# A nanobody against the helical face of a putative thioesterase

The surface this nanobody covers, on a putative thioesterase from Eubacteriales, is mostly helical, with a stretch of strand and a loop alongside. It mixes aromatic and aliphatic side chains with polar and charged ones, including several glutamates.

Target sequence: MSKWYHEKHIVEFNECDPSKTVYNSKYFVWFENSRFAIAEQVQLSSYVEKIAREQGDSIIFPVLEAECKFLLPIPMGTHLILRTKLEKPKAAKLVFKHIATGEFDGKEYAVATTTVGVLSAKNGLHMSLDDNFKKLINDYLES

Starting nanobody: QVQLVESGGGLVQPGRSLRLSCAASGYTISFYPMAWYRQAPGKQRELVASIRSDGKTNYADSVKGRFTISRDNGKNTVYLQMNSLKPEDTAVYYCNVPFMGYWGQGTQVTVSS

A model of the two together, with the target as the first chain:
Amino acid sequence: MSKWYHEKHIVEFNECDPSKTVYNSKYFVWFENSRFAIAEQVQLSSYVEKIAREQGDSIIFPVLEAECKFLLPIPMGTHLILRTKLEKPKAAKLVFKHIATGEFDGKEYAVATTTVGVLSAKNGLHMSLDDNFKKLINDYLES
Amino acid sequence: QVQLVESGGGLVQPGRSLRLSCAASGYTISFYPMAWYRQAPGKQRELVASIRSDGKTNYADSVKGRFTISRDNGKNTVYLQMNSLKPEDTAVYYCNVPFMGYWGQGTQVTVSS
Repeated sequence: MSKWYHEKHIVEFNECDPSKTVYNSKYFVWFENSRFAIAEQVQLSSYVEKIAREQGDSIIFPVLEAECKFLLPIPMGTHLILRTKLEKPKAAKLVFKHIATGEFDGKEYAVATTTVGVLSAKNGLHMSLDDNFKKLINDYLES
Repeated sequence: QVQLVESGGGLVQPGRSLRLSCAASGYTISFYPMAWYRQAPGKQRELVASIRSDGKTNYADSVKGRFTISRDNGKNTVYLQMNSLKPEDTAVYYCNVPFMGYWGQGTQVTVSS
């Protein structure tokens, strides 16, 4: 069961290098914005606040790995559909899959994966998610 | 080191407006999302509005059309314009840097006749 977050994006002049195609670092900004949107829908900040208040622990979500395959160069002015899904977690990692396609030409321009950890000030990098966190993610995925 | 200071709360009658401000120091807001949350007595803290670094905004259904989040990167400040206030908007309002654990002390908004 997959839940895709969708966002339209028109490639701007300031996102391109001199060849008038998108500079590779800009892909990761788009992907980060999509992850923030999903994290907001999950209500992740409220969960972090609750853990801090109830358990005295500080939870952060560092990026552990990011991979992008640049399948086709993206010209300035391209209308993109940016798709991101959060995979159902199997460990203490949040795995996001990203796809960038042309809205009108249907071309697949890039595919990417971002792996995000769960880091506790008290317990270090988590090896498994607690039940409340799993429920939070599953509620998002089933909505 | 990082500080978020909310201001602009108060007691107002239903139907009136308030503008909240969140001044940030020790942290540059221009590269990050910012959000307003609120917490009514006995309830969990809930998202009210968020604004991304690219300017895209999101709102809770209960405030859409009445509240507007904005930012002034030059002043390192985030605003929440609250129009047509209702008694159910009564809460402590906090600004927050999502996912980084930084919260202000909050500002009380009370909507009562």

Residues are numbered sequentially along each chain, not by an antibody scheme. All structures and binding effects here are computed predictions, not experimental measurements. Each candidate is built from and compared with the parent sequence, meaning the best design up to that point.

## The CDR2 flank and CDR1

The first candidate carries N58A in CDR2, and predicted binding is reduced. Binder Asn58 lies against target Glu40 and hydrogen-bonds to it, whereas the alanine version has no reliably predicted binding position. A methyl group cannot donate a hydrogen bond to a carboxylate, which may account for the loss.

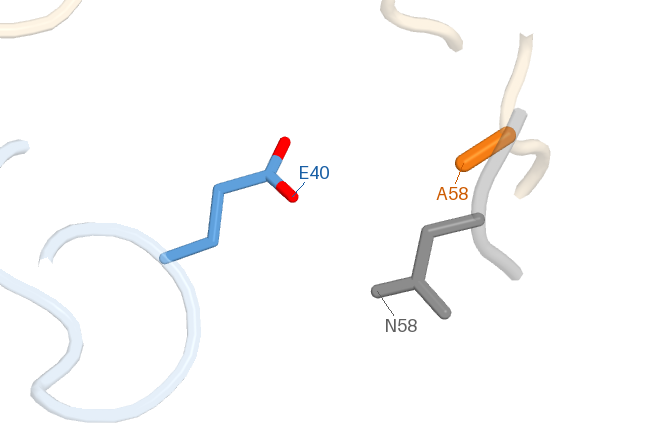
N58A beside target Glu40, with the old side chain in gray, the new one in orange and the target residue in blue. Only one of the repeated predictions is pictured each time, with dashes for its possible hydrogen bonds; a bond that most other predictions lack is treated as absent in the text.

With F31Y and Y32K together in CDR1, predicted affinity rises. Neither position makes a consistent target contact before or after, so the contacts do not explain the gain. The added positive charge might suit a glutamate-bearing surface, but neither substitution can be credited alone. Both enter the parent sequence.

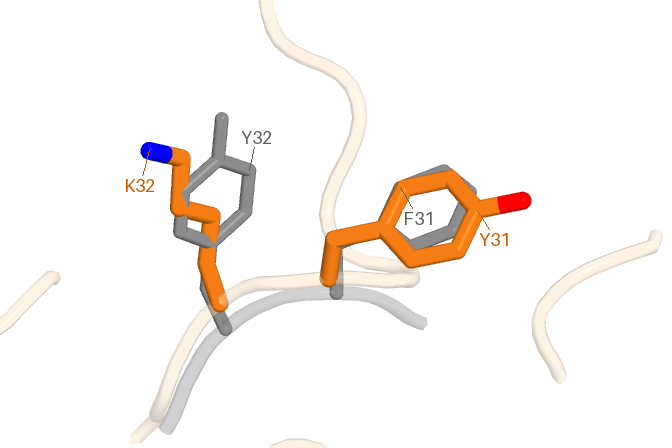
F31Y and Y32K, with no target residue near enough to be drawn.

P33T, also in CDR1, is predicted to be severely damaging. Binder Pro33 rests against the aromatic ring of target Phe36, and with threonine the complex cannot be modelled confidently. Proline offers a compact nonpolar surface while restricting its own backbone, and threonine probably cannot reproduce that combination.

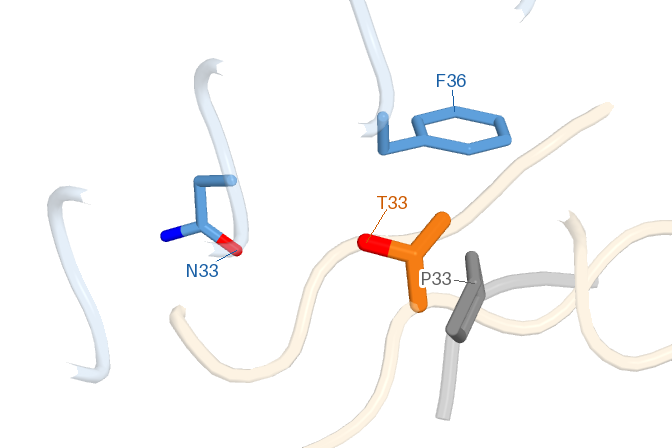
P33T with target Asn33 and Phe36.

## CDR2 near the glutamates, and CDR3

Substituting S50R in CDR2 makes predicted affinity fall sharply. Binder Ser50 hydrogen-bonds to target Glu40, while the arginine candidate finds no dependable placement. Arginine beside a glutamate looks attractive on charge alone, but a site that serine can already reach across may have no room for so long a side chain.

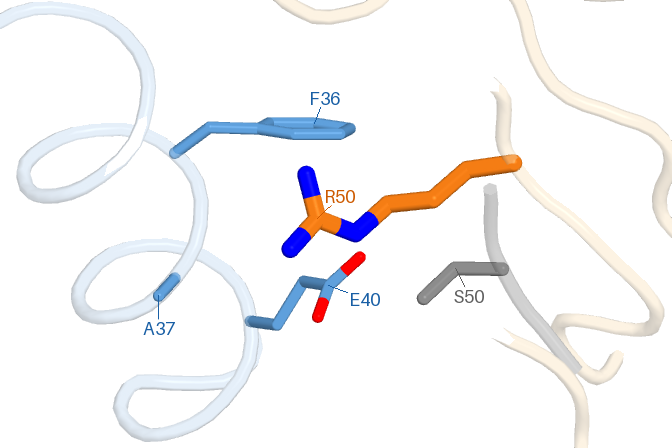
S50R with target Phe36, Ala37 and Glu40.

The CDR3 pair P98G and M100K is expected to hurt a great deal. In the parent sequence, Pro98 only grazes target Ser45 and Met100 has no regular partner; after the change, the binding geometry is uncertain. So little direct contact explains little. Glycine could loosen the loop, or lysine could bring an unwelcome charge, and this candidate cannot separate the two.

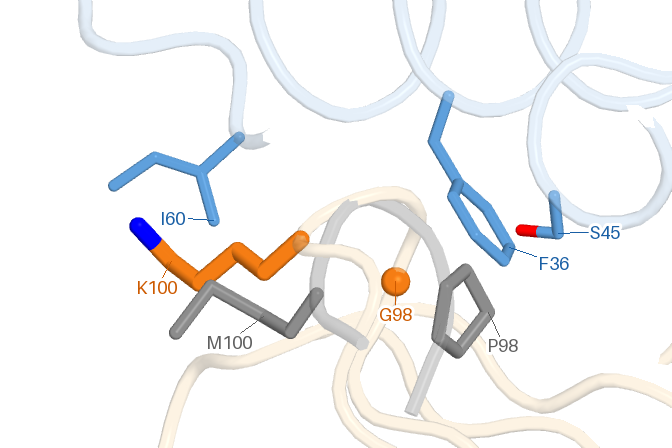
P98G and M100K with target Phe36, Ser45 and Ile60.

Next comes K56R in CDR2, and predicted binding is improved. Binder Lys56 forms a salt bridge with target Glu7. Arginine keeps it and adds a hydrogen bond to the backbone of target Lys8. Its broad guanidinium group can donate hydrogen bonds in several directions, which plausibly lets it serve both partners on this strand. Arg56 is carried forward.

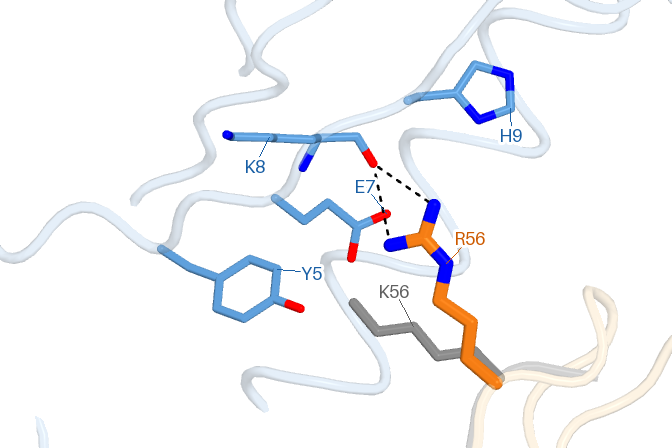
K56R with target Tyr5, Glu7, Lys8 and His9.

For R52T in the same loop, predicted binding is greatly reduced. Binder Arg52 pairs with the charge of target Glu7 and lies along target Asn33, linking the strand to the helix. The threonine candidate yields no trustworthy complex. Being short and neutral, threonine presumably can neither span that distance nor replace the salt bridge.

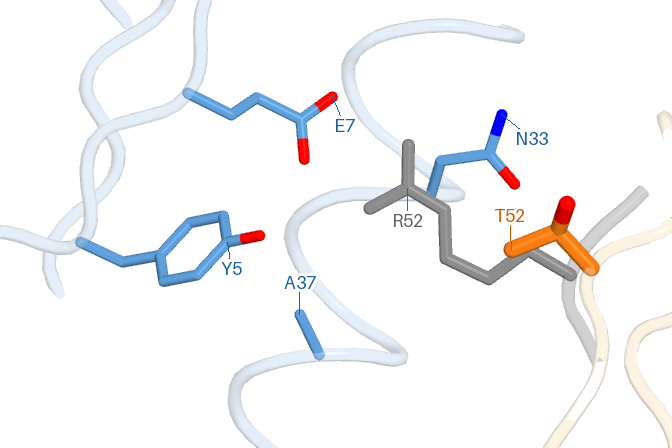
R52T, laid onto the earlier design's pose, with target Tyr5, Glu7, Asn33 and Ala37.

F99Y adds a hydroxyl to a CDR3 ring, and predicted affinity rises substantially. Binder Phe99 sits among target Arg35, Phe36, Ala39, Leu44 and Phe61, with a main-chain hydrogen bond to the Phe61 backbone. Tyrosine retains all of this except the Arg35 contact, extends its packing to target Ser45 and Val48, and hydrogen-bonds to the Ser45 backbone. The site seems to suit a ring that fills a nonpolar hollow and presents a polar tip at its edge.

The surroundings shift too. Binder Tyr31 now meets target Val29, framework Gln44 meets target Arg53, and framework Tyr37 moves from target Ser45 to Glu49. Binder Arg45 stops packing against target Glu49, and binder Asn58 loses its hydrogen bond to target Glu40. Tyr99 joins the parent sequence.

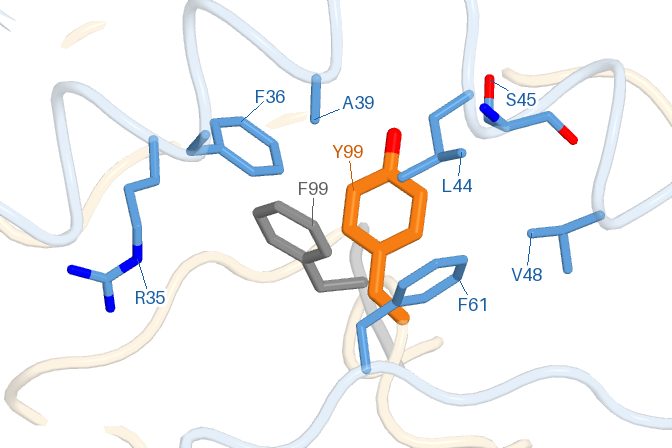
F99Y with target Arg35, Phe36, Ala39, Leu44, Ser45, Val48 and Phe61.

## CDR1 and CDR2 along the target helix

With P33S in CDR1, predicted affinity falls steeply. Serine still touches target Phe36, as proline does, so a missing contact is not the explanation. As with threonine, the likelier cost is the loss of proline's nonpolar ring or its hold on the loop backbone.

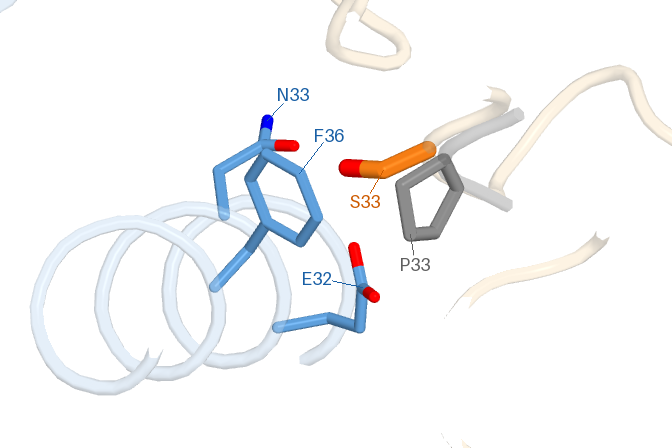
P33S with target Glu32, Asn33 and Phe36.

Combining R52I and D54Y in CDR2 is predicted to be highly damaging. Binder Asp54 sits near the like-charged target Glu7, so removing its charge could ease a repulsion. However, the candidate also gives up Arg52, which in this parent sequence forms a salt bridge with Glu7 and leans on target Asn33 and Phe36. No convincing bound arrangement emerges. Losing arginine is a plausible cause given R52T, but the separate effect of D54Y is unknown.

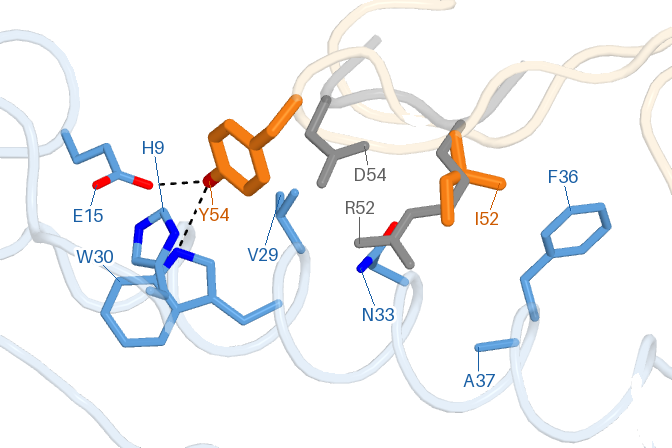
R52I and D54Y with target His9, Glu15, Val29, Trp30, Asn33, Phe36 and Ala37.

S53A removes a hydroxyl from CDR2, and predicted binding is strongly reduced. Binder Ser53 hydrogen-bonds to target Asn33, which alanine merely brushes. Binder Ser50 also loses its contacts with target Phe36 and Glu40, and binder Tyr37 leaves target Glu49. These wider losses suggest that the small polar side chain helps seat the nanobody on the helix.

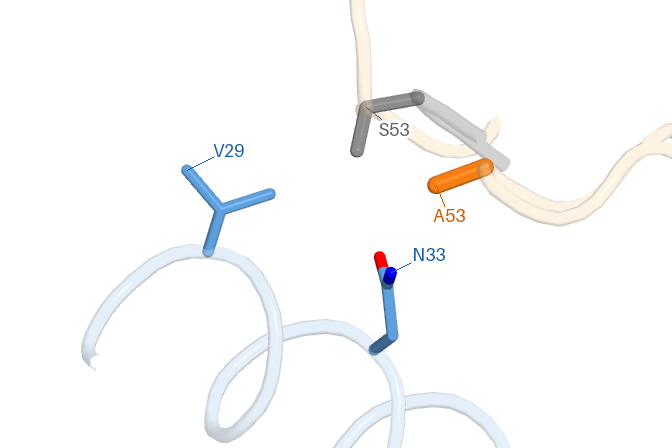
S53A with target Val29 and Asn33.

## The loops around target Phe36 and Phe61

A candidate pairing Y31D in CDR1 with Y99M in CDR3 is expected to hurt binding badly. Binder Tyr31 rests on target Val29, whereas aspartate only skims target Glu32, another acid. Met99 keeps target Ala39, Leu44 and Phe61, including the backbone hydrogen bond, but loses Phe36, Val48 and both the packing and the hydrogen bond at Ser45. In the framework, Tyr37 returns from target Glu49 to Ser45, and Arg45 again lies against Glu49. Methionine probably fills the hollow less well than tyrosine, although either substitution could contribute.

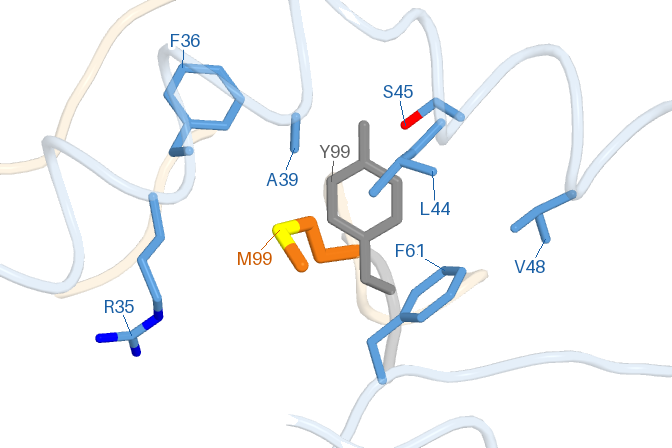
Y99M with target Arg35, Phe36, Ala39, Leu44, Ser45, Val48 and Phe61.

When P33V in CDR1 accompanies S53W in CDR2, predicted affinity drops far below that of the parent sequence. The pair replaces both the proline on target Phe36 and the serine bonded to target Asn33, and the nanobody can no longer be placed with confidence. Tryptophan may be too bulky, and valine lacks proline's ring, but their shares cannot be separated.

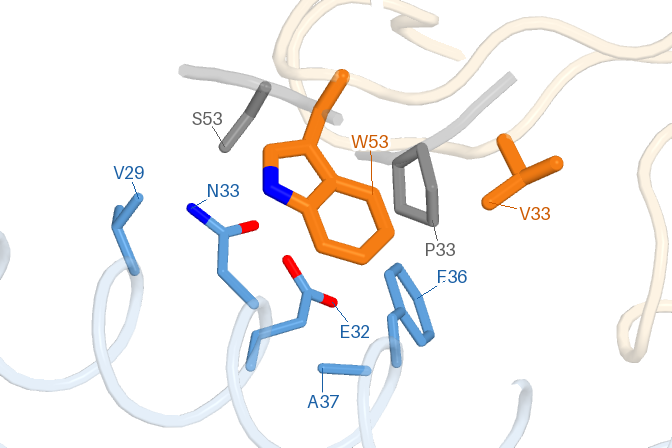
P33V and S53W with target Val29, Glu32, Asn33, Phe36 and Ala37.

P33I on its own is predicted to be very damaging. Isoleucine maintains contact with target Phe36, and new hydrogen bonds even appear from binder Tyr37 to target Ser45 and from binder Gln44 to target Arg53. The contacts therefore do not explain the result. Nonpolar character alone appears insufficient here, which again points to proline's shape or backbone geometry.

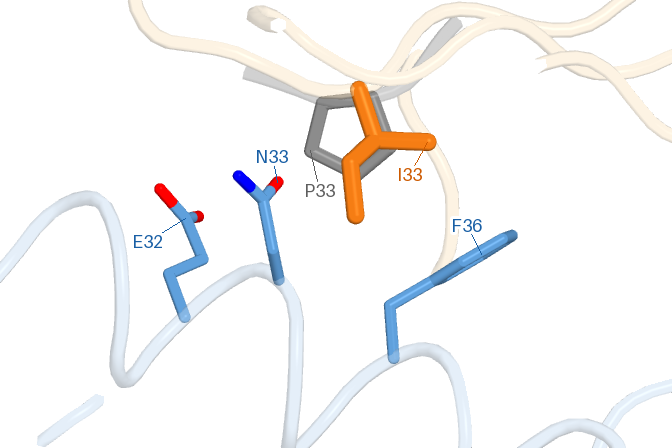
P33I with target Glu32, Asn33 and Phe36.

In CDR3, G101L leaves predicted binding much reduced. Binder Gly101 hardly reaches target Ser58 and Ile60, while leucine presses against both. Meanwhile, binder Tyr99 loses its backbone hydrogen bond with target Phe61, and packing on target Glu49 passes from binder Tyr37 to Arg45. The added bulk may displace CDR3 enough to cost more than the new contacts provide.

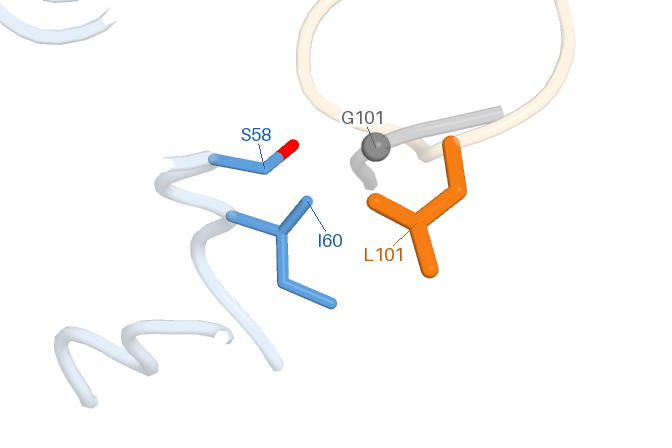
G101L with target Ser58 and Ile60.

P33M puts a flexible nonpolar side chain in CDR1, and predicted affinity falls by a wide margin. Methionine takes over proline's contact with target Phe36, but binder Ser50 and Arg52 both come off that ring, and Ser50 loses its hydrogen bond to target Glu40. Besides lacking proline's rigidity, the longer side chain may crowd neighbouring CDR2.

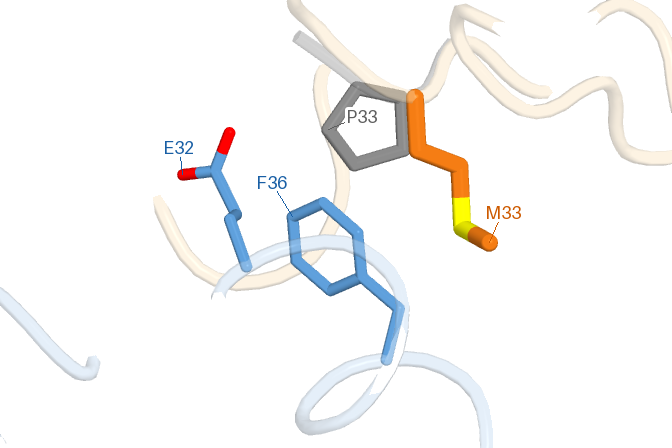
P33M with target Glu32 and Phe36.

## The interface as a whole

The best design overall carries F31Y, Y32K, K56R and F99Y. Its predicted binding is greatly improved over the starting nanobody, and its interface is modelled with confidence.

Final sequence: QVQLVESGGGLVQPGRSLRLSCAASGYTISYKPMAWYRQAPGKQRELVASIRSDGRTNYADSVKGRFTISRDNGKNTVYLQMNSLKPEDTAVYYCNVPYMGYWGQGTQVTVSS

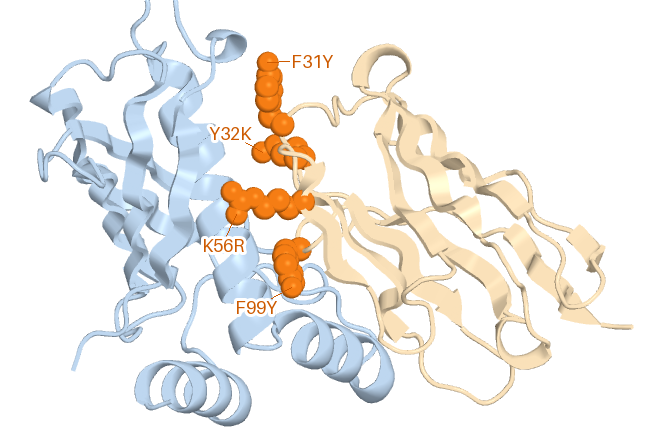
The final complex, with the target in pale blue, the binder in pale orange and the side chains that differ from the start as orange spheres.

The predictions favor a binder gathered around target Phe36, which binder Pro33, Ser50, Arg52, Pro98 and Tyr99 all touch in the final model. At binder position 99 they favor tyrosine, whose ring fits among nonpolar residues while the residue hydrogen-bonds to the target backbone at Ser45 and Phe61. At position 33 they favor proline over every replacement tried, polar or nonpolar.

In CDR2, the preference is for arginines at 52 and 56 facing target Glu7, and small hydroxyl side chains at 50 and 53 for target Glu40 and Asn33. Asparagine is preferred to alanine at 58, though that comparison comes only from the starting design. In CDR1, the final model places Tyr31 on target Val29 and Lys32 in a salt bridge with target Glu32, with their individual value unresolved.

The predictions argue against replacing binder Pro33 or Arg52, removing the Ser53 hydroxyl, or adding bulk at 50 or 101. On this surface they favor modest extensions, such as lysine to arginine or phenylalanine to tyrosine, that preserve a residue's main interactions while reaching the target's backbone.